The target was the excinuclease UvrABC ATPase subunit from Flavobacterium, possibly a single domain of it: MVELIDFLQGRRISILTPKLKSFSGDLKKVSQEIEDYGFFKLRINGKMIDVDQINTIKTNSNFVFDIDVVIDRLTLNKDNNIISQFLKSLSIALRHGDGSKIVVFLDFDTKEEFRFQMSEDILKNIQL

The starting design was a 63-residue minibinder: SLLFTPEERLTKEERRERYERIMARNPELARELEQLPDEEFDEEGFDSPRWQAWKAEFLRRAA

Structure prediction before any mutation:
Amino acid sequence: MVELIDFLQGRRISILTPKLKSFSGDLKKVSQEIEDYGFFKLRINGKMIDVDQINTIKTNSNFVFDIDVVIDRLTLNKDNNIISQFLKSLSIALRHGDGSKIVVFLDFDTKEEFRFQMSEDILKNIQL
Amino acid sequence: SLLFTPEERLTKEERRERYERIMARNPELARELEQLPDEEFDEEGFDSPRWQAWKAEFLRRAA
């Protein structure tokens, strides 16, 4: 058990949330829905992709996609404005995820990945 | 207090191995995806003007 802010302190992170798992439907339609909200970066099958690149993928009916949405990127520190932005990013991840309440952090410098399910304590702190 | 236990912690090597396993499941799809630009860890891409604009709009919209 660790304090999330202390764990992330000083890291340059990308914040992602799972959106769809094993998706085999209309990729263009899903990407348009994501872009309509203002997101512009996805991770598809582990590959980071701009949403405007989706139309160049030659799809096949047997293709299956794991789609994560990139919510934000920030350098985490204990500045009140940065913490406020971080908590808002978790709230957006909760709203736009697949209901699992999973958030993923990618450390830009170490290339590590951390997967977390948001706890009851975190959920209370991000619900305004 | 934001207490939690990470469900997964992947090293750089473990991330690479997972990515390779995912891509091996469908080599045809992997070839399509690998042709696209990837700026995940590009130093200039981390805090690009587009991300700065997103942060500004994000704070306004989430308020």
């Amino acid at each position: 058990m660790v304090e999330l802010i202390d764990f992330l302190q000083g890291r340059r992170i990308s914040i992602l949330t799972p959106k769809l798992k094993s998706f085999s439907g209309d990729l263009k339609k899903v990407s348009q829905e994501i872009e309509d909200y203002g997101f512009f970066k996805l991770r598809i099958n582990g590959k980071m992709i701009d949403v405007d690149q989706i139309n160049t993928i030659k799809t096949n009916s047997n293709f299956v996609f794991d789609i994560d949405v990139v919510i934000d990127r920030l350098t985490l520190n204990k500045d009140n404005n940065i913490i406020s932005q971080f908590l808002k990013s978790l709230s957006i991840a909760l709203r736009h995820g697949d209901g699992s309440k999973i958030v993923v952090f990618l450390d830009f410098d170490t290339k590590e990945e951390f997967r977390f399910q948001m706890s009851e304590d975190i959920l209370k702190n991000i619900q305004l | 207090s934001l207490l939690f236990t990470p469900e997964e912690r992947l090293t750089k090597e473990e991330r690479r191995e997972r990515y390779e396993r995912i891509m091996a499941r469908n080599p045809e799809l992997a070839r399509e995806l690998e042709q696209l630009p990837d700026e995940e860890f590009d130093e200039e891409g981390f805090d690009s003007p587009r991300w700065q604009a997103w942060k500004a709009e994000f704070l306004r919209r989430a308020a």

The site was broad. The binder's short strand paired with the target strand around Glu113 and Arg115, its first two helices lay along target Asn45, Lys47 and Phe63, and a loop and its third helix covered the surface around target Phe40 and Arg73. Nothing here was measured in a laboratory: structures and binding effects alike were computed. Each variant was compared with the incumbent, the best design up to that point.

## Variant 1: positions 18 and 61

According to the prediction, the variant with p.Arg18Gly and p.Arg61Tyr bound worse than the starting design. Glycine removed a positive charge near target Arg115, but tends to destabilize helices. In the third helix, Arg61 had hydrogen-bonded to the backbone of target Tyr37, whereas tyrosine found no steady partner. Either cost may have outweighed the relief from repulsion.

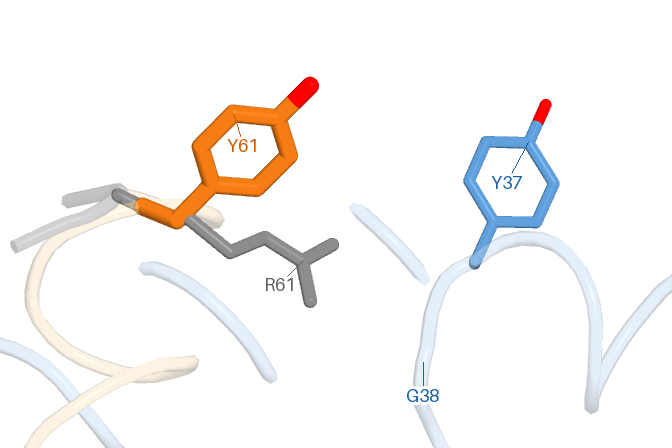
The mutation p.Arg61Tyr near target Tyr37 and Gly38, with the old side chain gray, the new one orange and target residues blue. Dashes in these pictures mark polar contacts in a single prediction; the description keeps to bonds found in a majority of the models.

## Variant 2: positions 26 and 41

Together, p.Asn26Gln and p.Phe41Glu were predicted to benefit binding, and this variant became the incumbent. Loop residue Asn26 had rested on target Phe63. Glutamine, one carbon longer, packed on target Val64 and hydrogen-bonded to its backbone. Glu41 gave up phenylalanine's packing on target Phe108 and Lys111, so the new bond was the more obvious, though unproven, source of the gain.

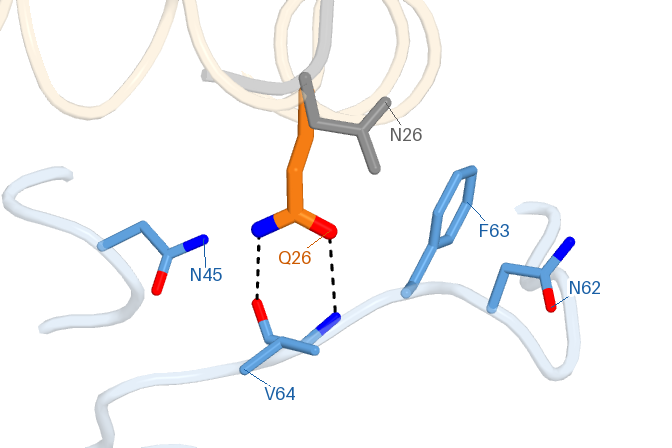
The mutation p.Asn26Gln beside target Phe63 and Val64.

## Variant 3: positions 8 and 33

The polar mutations p.Glu8Ser and p.Leu33Gln weakened predicted binding. Serine kept the strand's backbone pairing with target Arg115 but lost glutamate's salt bridge and packing there. In the second helix, Gln33 engaged the target more than leucine had, bonding to the Ile44 backbone and touching Ile49, which apparently did not compensate.

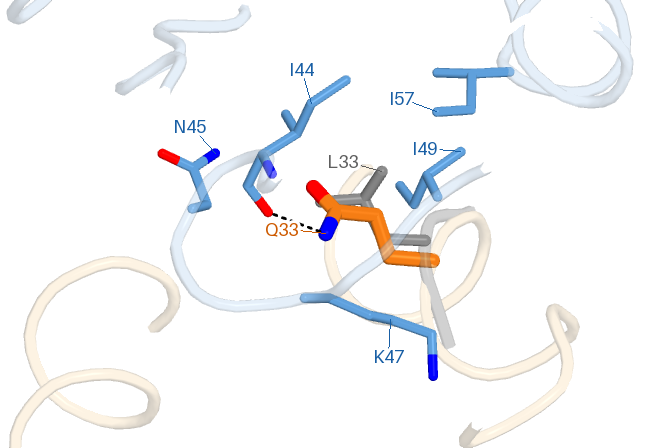
The mutation p.Leu33Gln among target Ile44, Lys47 and Ile49.

## Variant 4: positions 34 and 37

With p.Glu34Tyr and p.Pro37Ala, the modelled complex was less stable. Both new residues packed on target Lys47, which their predecessors had only grazed, so local contacts did not explain the result. Losing proline may have loosened the loop after the second helix.

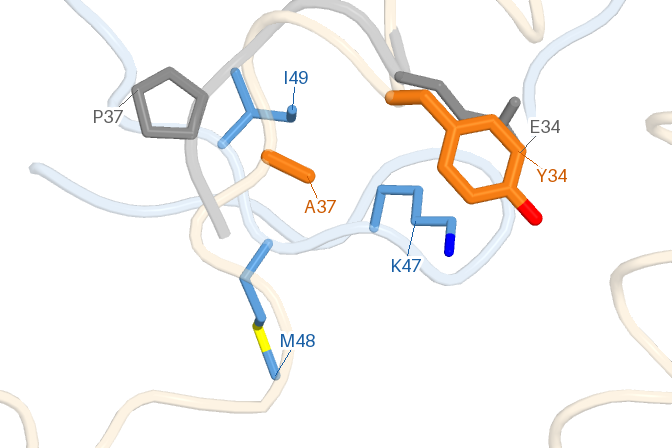
The mutations p.Pro37Ala and p.Glu34Tyr near target Lys47, with the old binder laid onto the new pose.

## Variant 5: positions 23 and 43

The sequence containing p.Met23Lys and p.Glu43Lys was predicted to bind about as tightly as the incumbent, which stayed. Lys23 lost methionine's packing on target Asn45. The charge reversal in the loop at 43 removed a salt bridge to target Arg12, but also an unfavorable approach to target Asp109, and these may have cancelled.

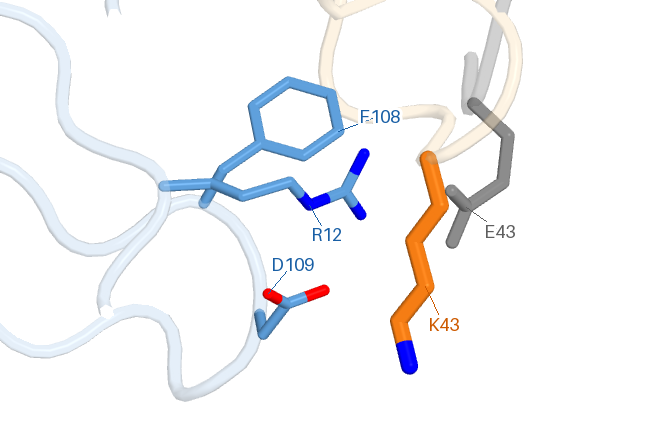
The mutation p.Glu43Lys near target Arg12, Phe108 and Asp109.

## Variant 6: positions 12 and 46

For p.Lys12Arg with p.Phe46Trp, the computed verdict was favorable, and both were carried forward. In the first helix, arginine rested on target Lys111 just as lysine had. Loop residue Trp46 kept phenylalanine's contacts with target Arg12, Ile13, Arg73, Leu74 and Phe108, and its backbone gained a hydrogen bond to Arg73. The larger ring plausibly filled this patch better.

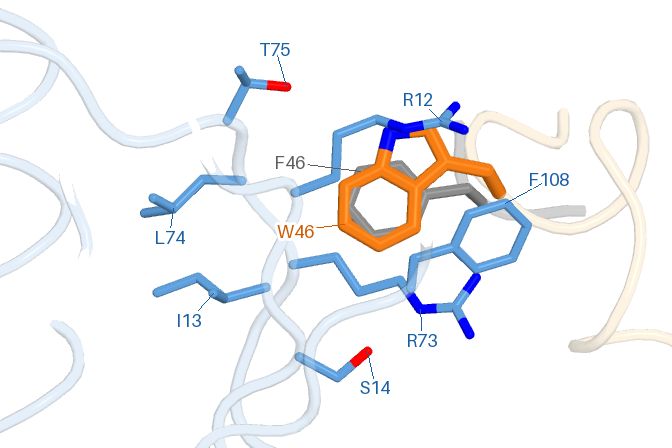
The mutation p.Phe46Trp against target Arg12, Ile13, Arg73, Leu74 and Phe108.

## Variant 7: positions 26 and 46

The prediction had the variant with p.Gln26Asn and p.Trp46Phe binding worse than the incumbent. These reversions removed the hydrogen bonds to target Val64 and Arg73, although Phe46 kept the same packing partners. That supported the value of at least one larger residue, without showing which.

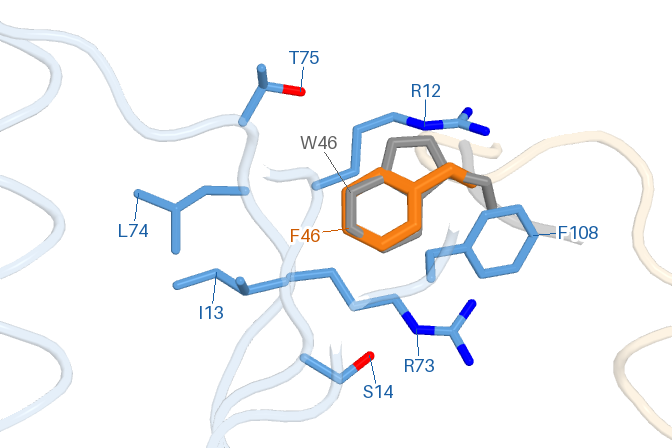
The mutation p.Trp46Phe beside target Arg12, Arg73 and Phe108.

## Variant 8: positions 15 and 33

The pair p.Arg15Asn and p.Leu33Phe was likely detrimental in the model. From the first helix, Arg15 had formed a salt bridge with target Glu113 and a hydrogen bond to the target Lys111 backbone; short, neutral asparagine made neither. Phe33 added packing on target Ile44, Lys47, Ile49 and Ile57. As with glutamine, more contact at 33 did not rescue a variant that had lost a salt bridge.

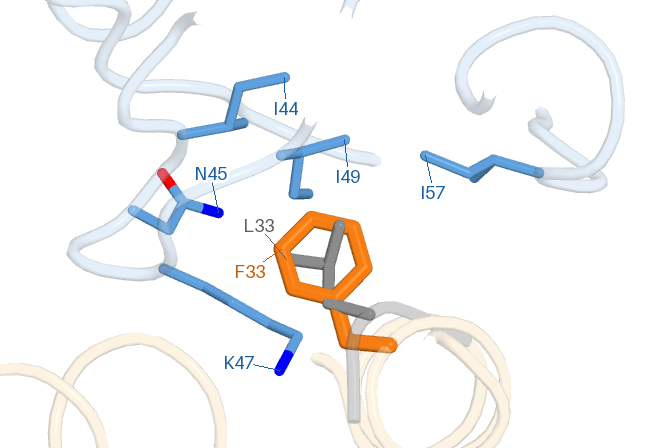
The mutation p.Leu33Phe among target Ile44, Lys47, Ile49 and Ile57.

## Variant 9: positions 10 and 42

The strand mutation p.Leu10Lys and the loop mutation p.Asp42Ser greatly weakened predicted binding. Leu10 had paired backbone to backbone with target Glu113 and packed against it. Lysine held no steady contact, despite its complementary charge. Position 42 only brushed target Phe108 before and after, making disrupted strand pairing the likelier cause.

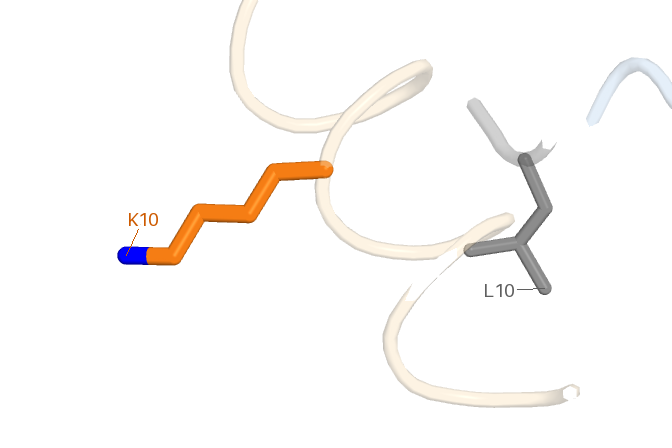
The mutation p.Leu10Lys, with the old binder laid onto the new pose and no target residue close enough to draw.

## Variant 10: positions 10 and 51

When the binder acquired p.Leu10Lys and p.Trp51Val, the predicted complex was far less stable. No reliable pose emerged, so new contacts could not be read. In the third helix, Trp51 had covered target Phe40, Lys41, Val70, Asp72 and Arg73, a span valine could hardly match. Lys10 had now featured in both large losses, though never alone.

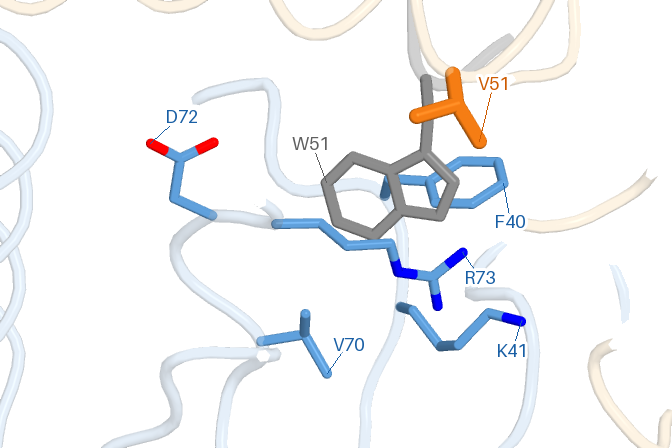
The mutation p.Trp51Val with target Phe40, Lys41, Val70, Asp72 and Arg73.

## Variant 11: positions 54 and 60

The sequence containing p.Trp54Tyr and p.Arg60Pro bound more tightly in the prediction and became the incumbent. Tyr54 kept tryptophan's packing on target Phe39, Phe40 and Ile71, but hydrogen-bonded to the backbone of Ile71 instead of Gly38. Its hydroxyl may have suited that spot. Position 60 had no steady target contact either way, although proline could have reshaped the end of the third helix.

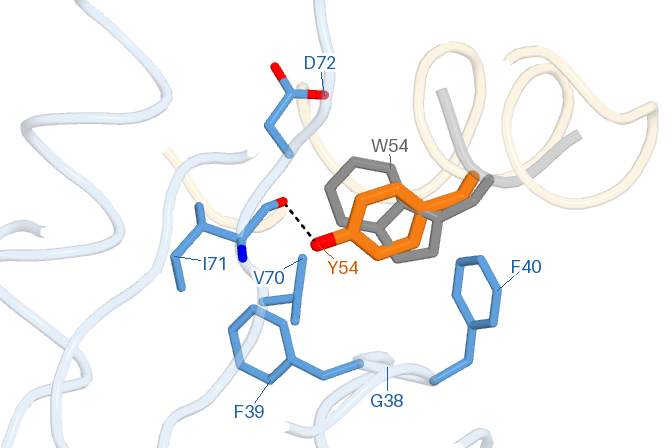
The mutation p.Trp54Tyr beside target Gly38, Phe39, Phe40 and Ile71.

## Variant 12: positions 43 and 51

For p.Glu43Asp with p.Trp51Glu, the predicted verdict was unfavorable. Asp43 preserved the salt bridge to target Arg12. Glu51 made a new one with target Arg73, but abandoned tryptophan's packing on target Phe40, Lys41, Val70 and Asp72. An ion pair seemed a poor substitute for broad aromatic coverage.

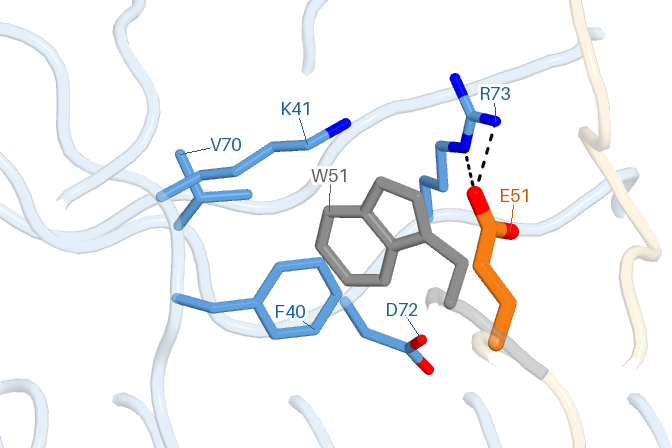
The mutation p.Trp51Glu near target Phe40, Val70 and Arg73.

## Variant 13: positions 9 and 22

According to the model, the variant with p.Arg9Pro and p.Ile22Val bound worse than the incumbent. Arg9 had packed on target Phe7 and Phe114 and formed a salt bridge with Glu112. Proline lost these interactions, and it generally fits strands poorly. Val22 still touched target Asn45 from the first helix, which pointed toward position 9.

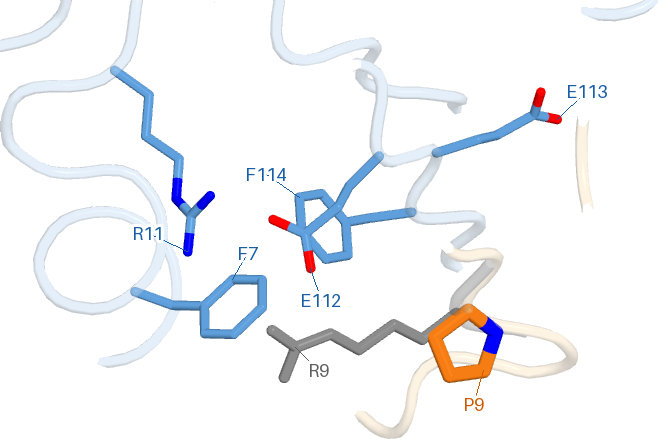
The mutation p.Arg9Pro near target Phe7, Glu112 and Phe114.

## Variant 14: positions 22 and 50

Relative to the incumbent, p.Ile22Arg with p.Arg50His was expected to harm binding. Position 22 still packed on target Asn45, and position 50, in the third helix, on target Phe40. These contacts left the decline unexplained.

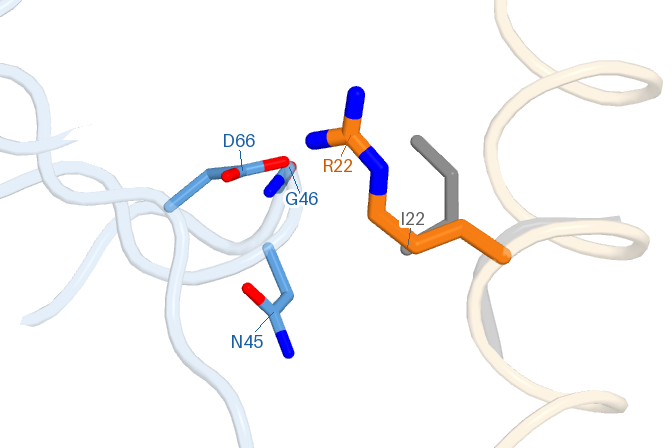
The mutation p.Ile22Arg near target Asn45, Gly46 and Asp66.

## Variant 15: positions 19 and 34

The helix mutations p.Tyr19His and p.Glu34Met weakened computed binding. Histidine kept tyrosine's contacts with target Gly46 and Lys47, while methionine lost glutamate's faint one with Lys47. Both variants replacing Glu34 had now declined, hinting that a negative charge helped near that lysine, but the evidence was thin.

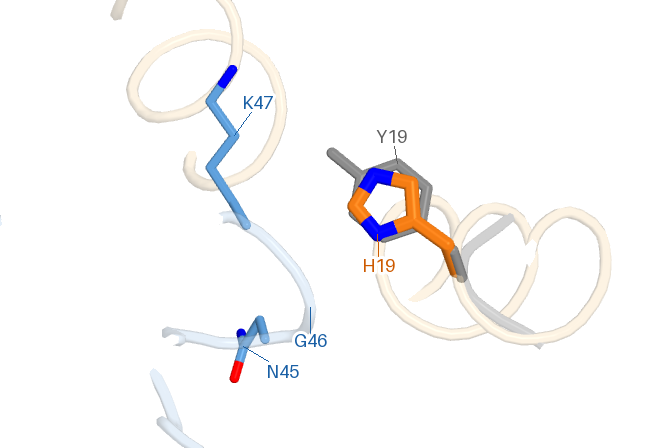
The mutation p.Tyr19His beside target Gly46 and Lys47.

## Variant 16: positions 4 and 40

Given p.Phe4Met and p.Glu40Ala, the complex was predicted to be less stable. At the start of the strand, methionine retained target Leu4, Phe116 and Ile122 but lost phenylalanine's reach to Met1, Leu90 and Met118. Loop residue Ala40 lost packing on target Met48 and a backbone hydrogen bond to target Lys111. Either loss could have accounted for the result.

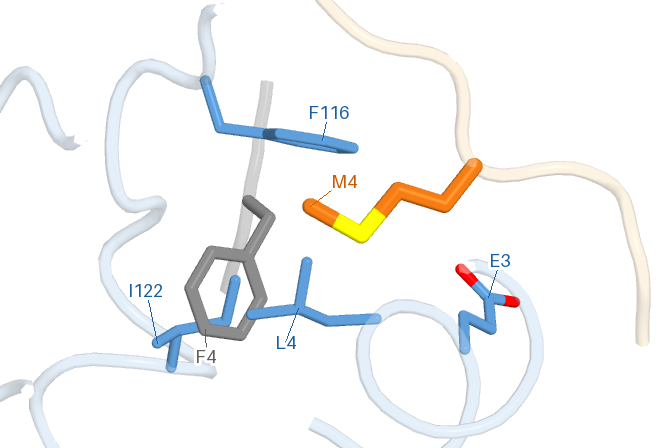
The mutation p.Phe4Met near target Leu4, Phe116 and Ile122, with the old binder laid onto the new pose.

## Variant 17: positions 3 and 62

The sequence containing p.Leu3Ala and p.Ala62Ile showed about the same predicted tightness, so the incumbent stayed. Ala3 kept the backbone pairing with target Ser119 but shed packing on Asp121 and Asn125. Ile62 exchanged alanine's contact with target Ile92 for Gly38, Phe39 and His96. Either both ends of the binder tolerated change, or the effects offset each other.

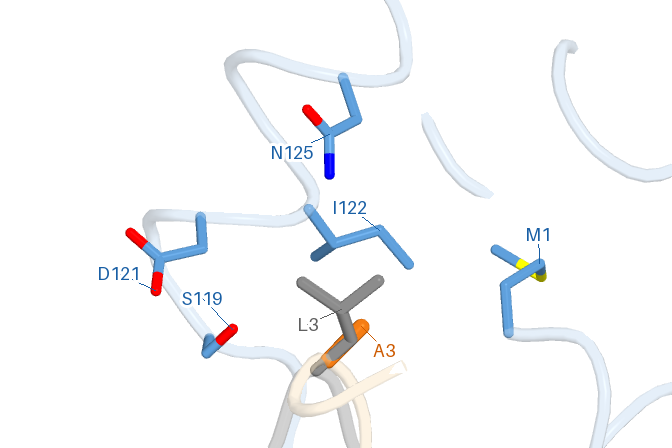
The mutation p.Leu3Ala near target Ser119, Asp121 and Asn125.

## The resulting design

Variant 11 was the best overall, carrying p.Lys12Arg, p.Asn26Gln, p.Phe41Glu, p.Phe46Trp, p.Trp54Tyr and p.Arg60Pro. It was predicted to bind far better than the starting design, with a confidently modelled interface.

Its sequence was: SLLFTPEERLTREERRERYERIMARQPELARELEQLPDEEEDEEGWDSPRWQAYKAEFLPRAA

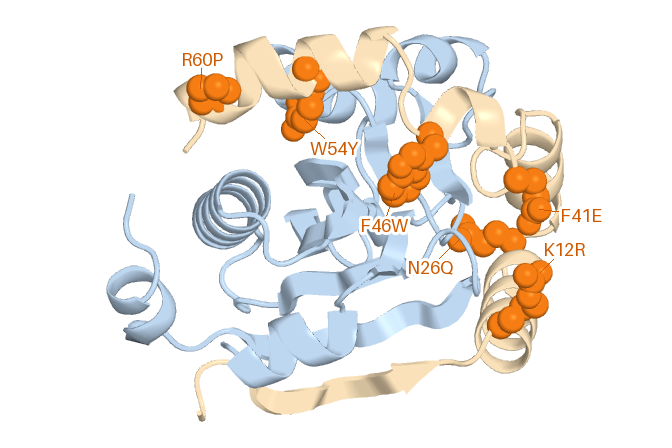
The whole final complex, with the target pale blue, the binder pale orange and side chains that differ from the start as orange spheres.

## What the target wanted

Because mutations came in pairs, these preferences remained inferences. The predictions favored an intact binder strand paired with target Glu113 to Gln117, with Phe4 in the hydrophobic patch and Leu10 at the far end. They favored long charged side chains nearby: binder Arg9 and Arg15 against target Glu112 and Glu113, and possibly Glu8 beside target Arg115.

Elsewhere they favored aromatics: tryptophan at binder positions 46 and 51 around target Arg73, and tyrosine at 54, reaching the target Ile71 backbone. At 26 they favored glutamine, long enough to bond to the target Val64 backbone.

They argued against lysine at 10, proline at 9, and small or acidic replacements for Trp51. Extra contacts at binder positions 33, 34 and 37 brought no predicted gain in the pairs tried, while positions 3, 23, 43 and 62 appeared more forgiving.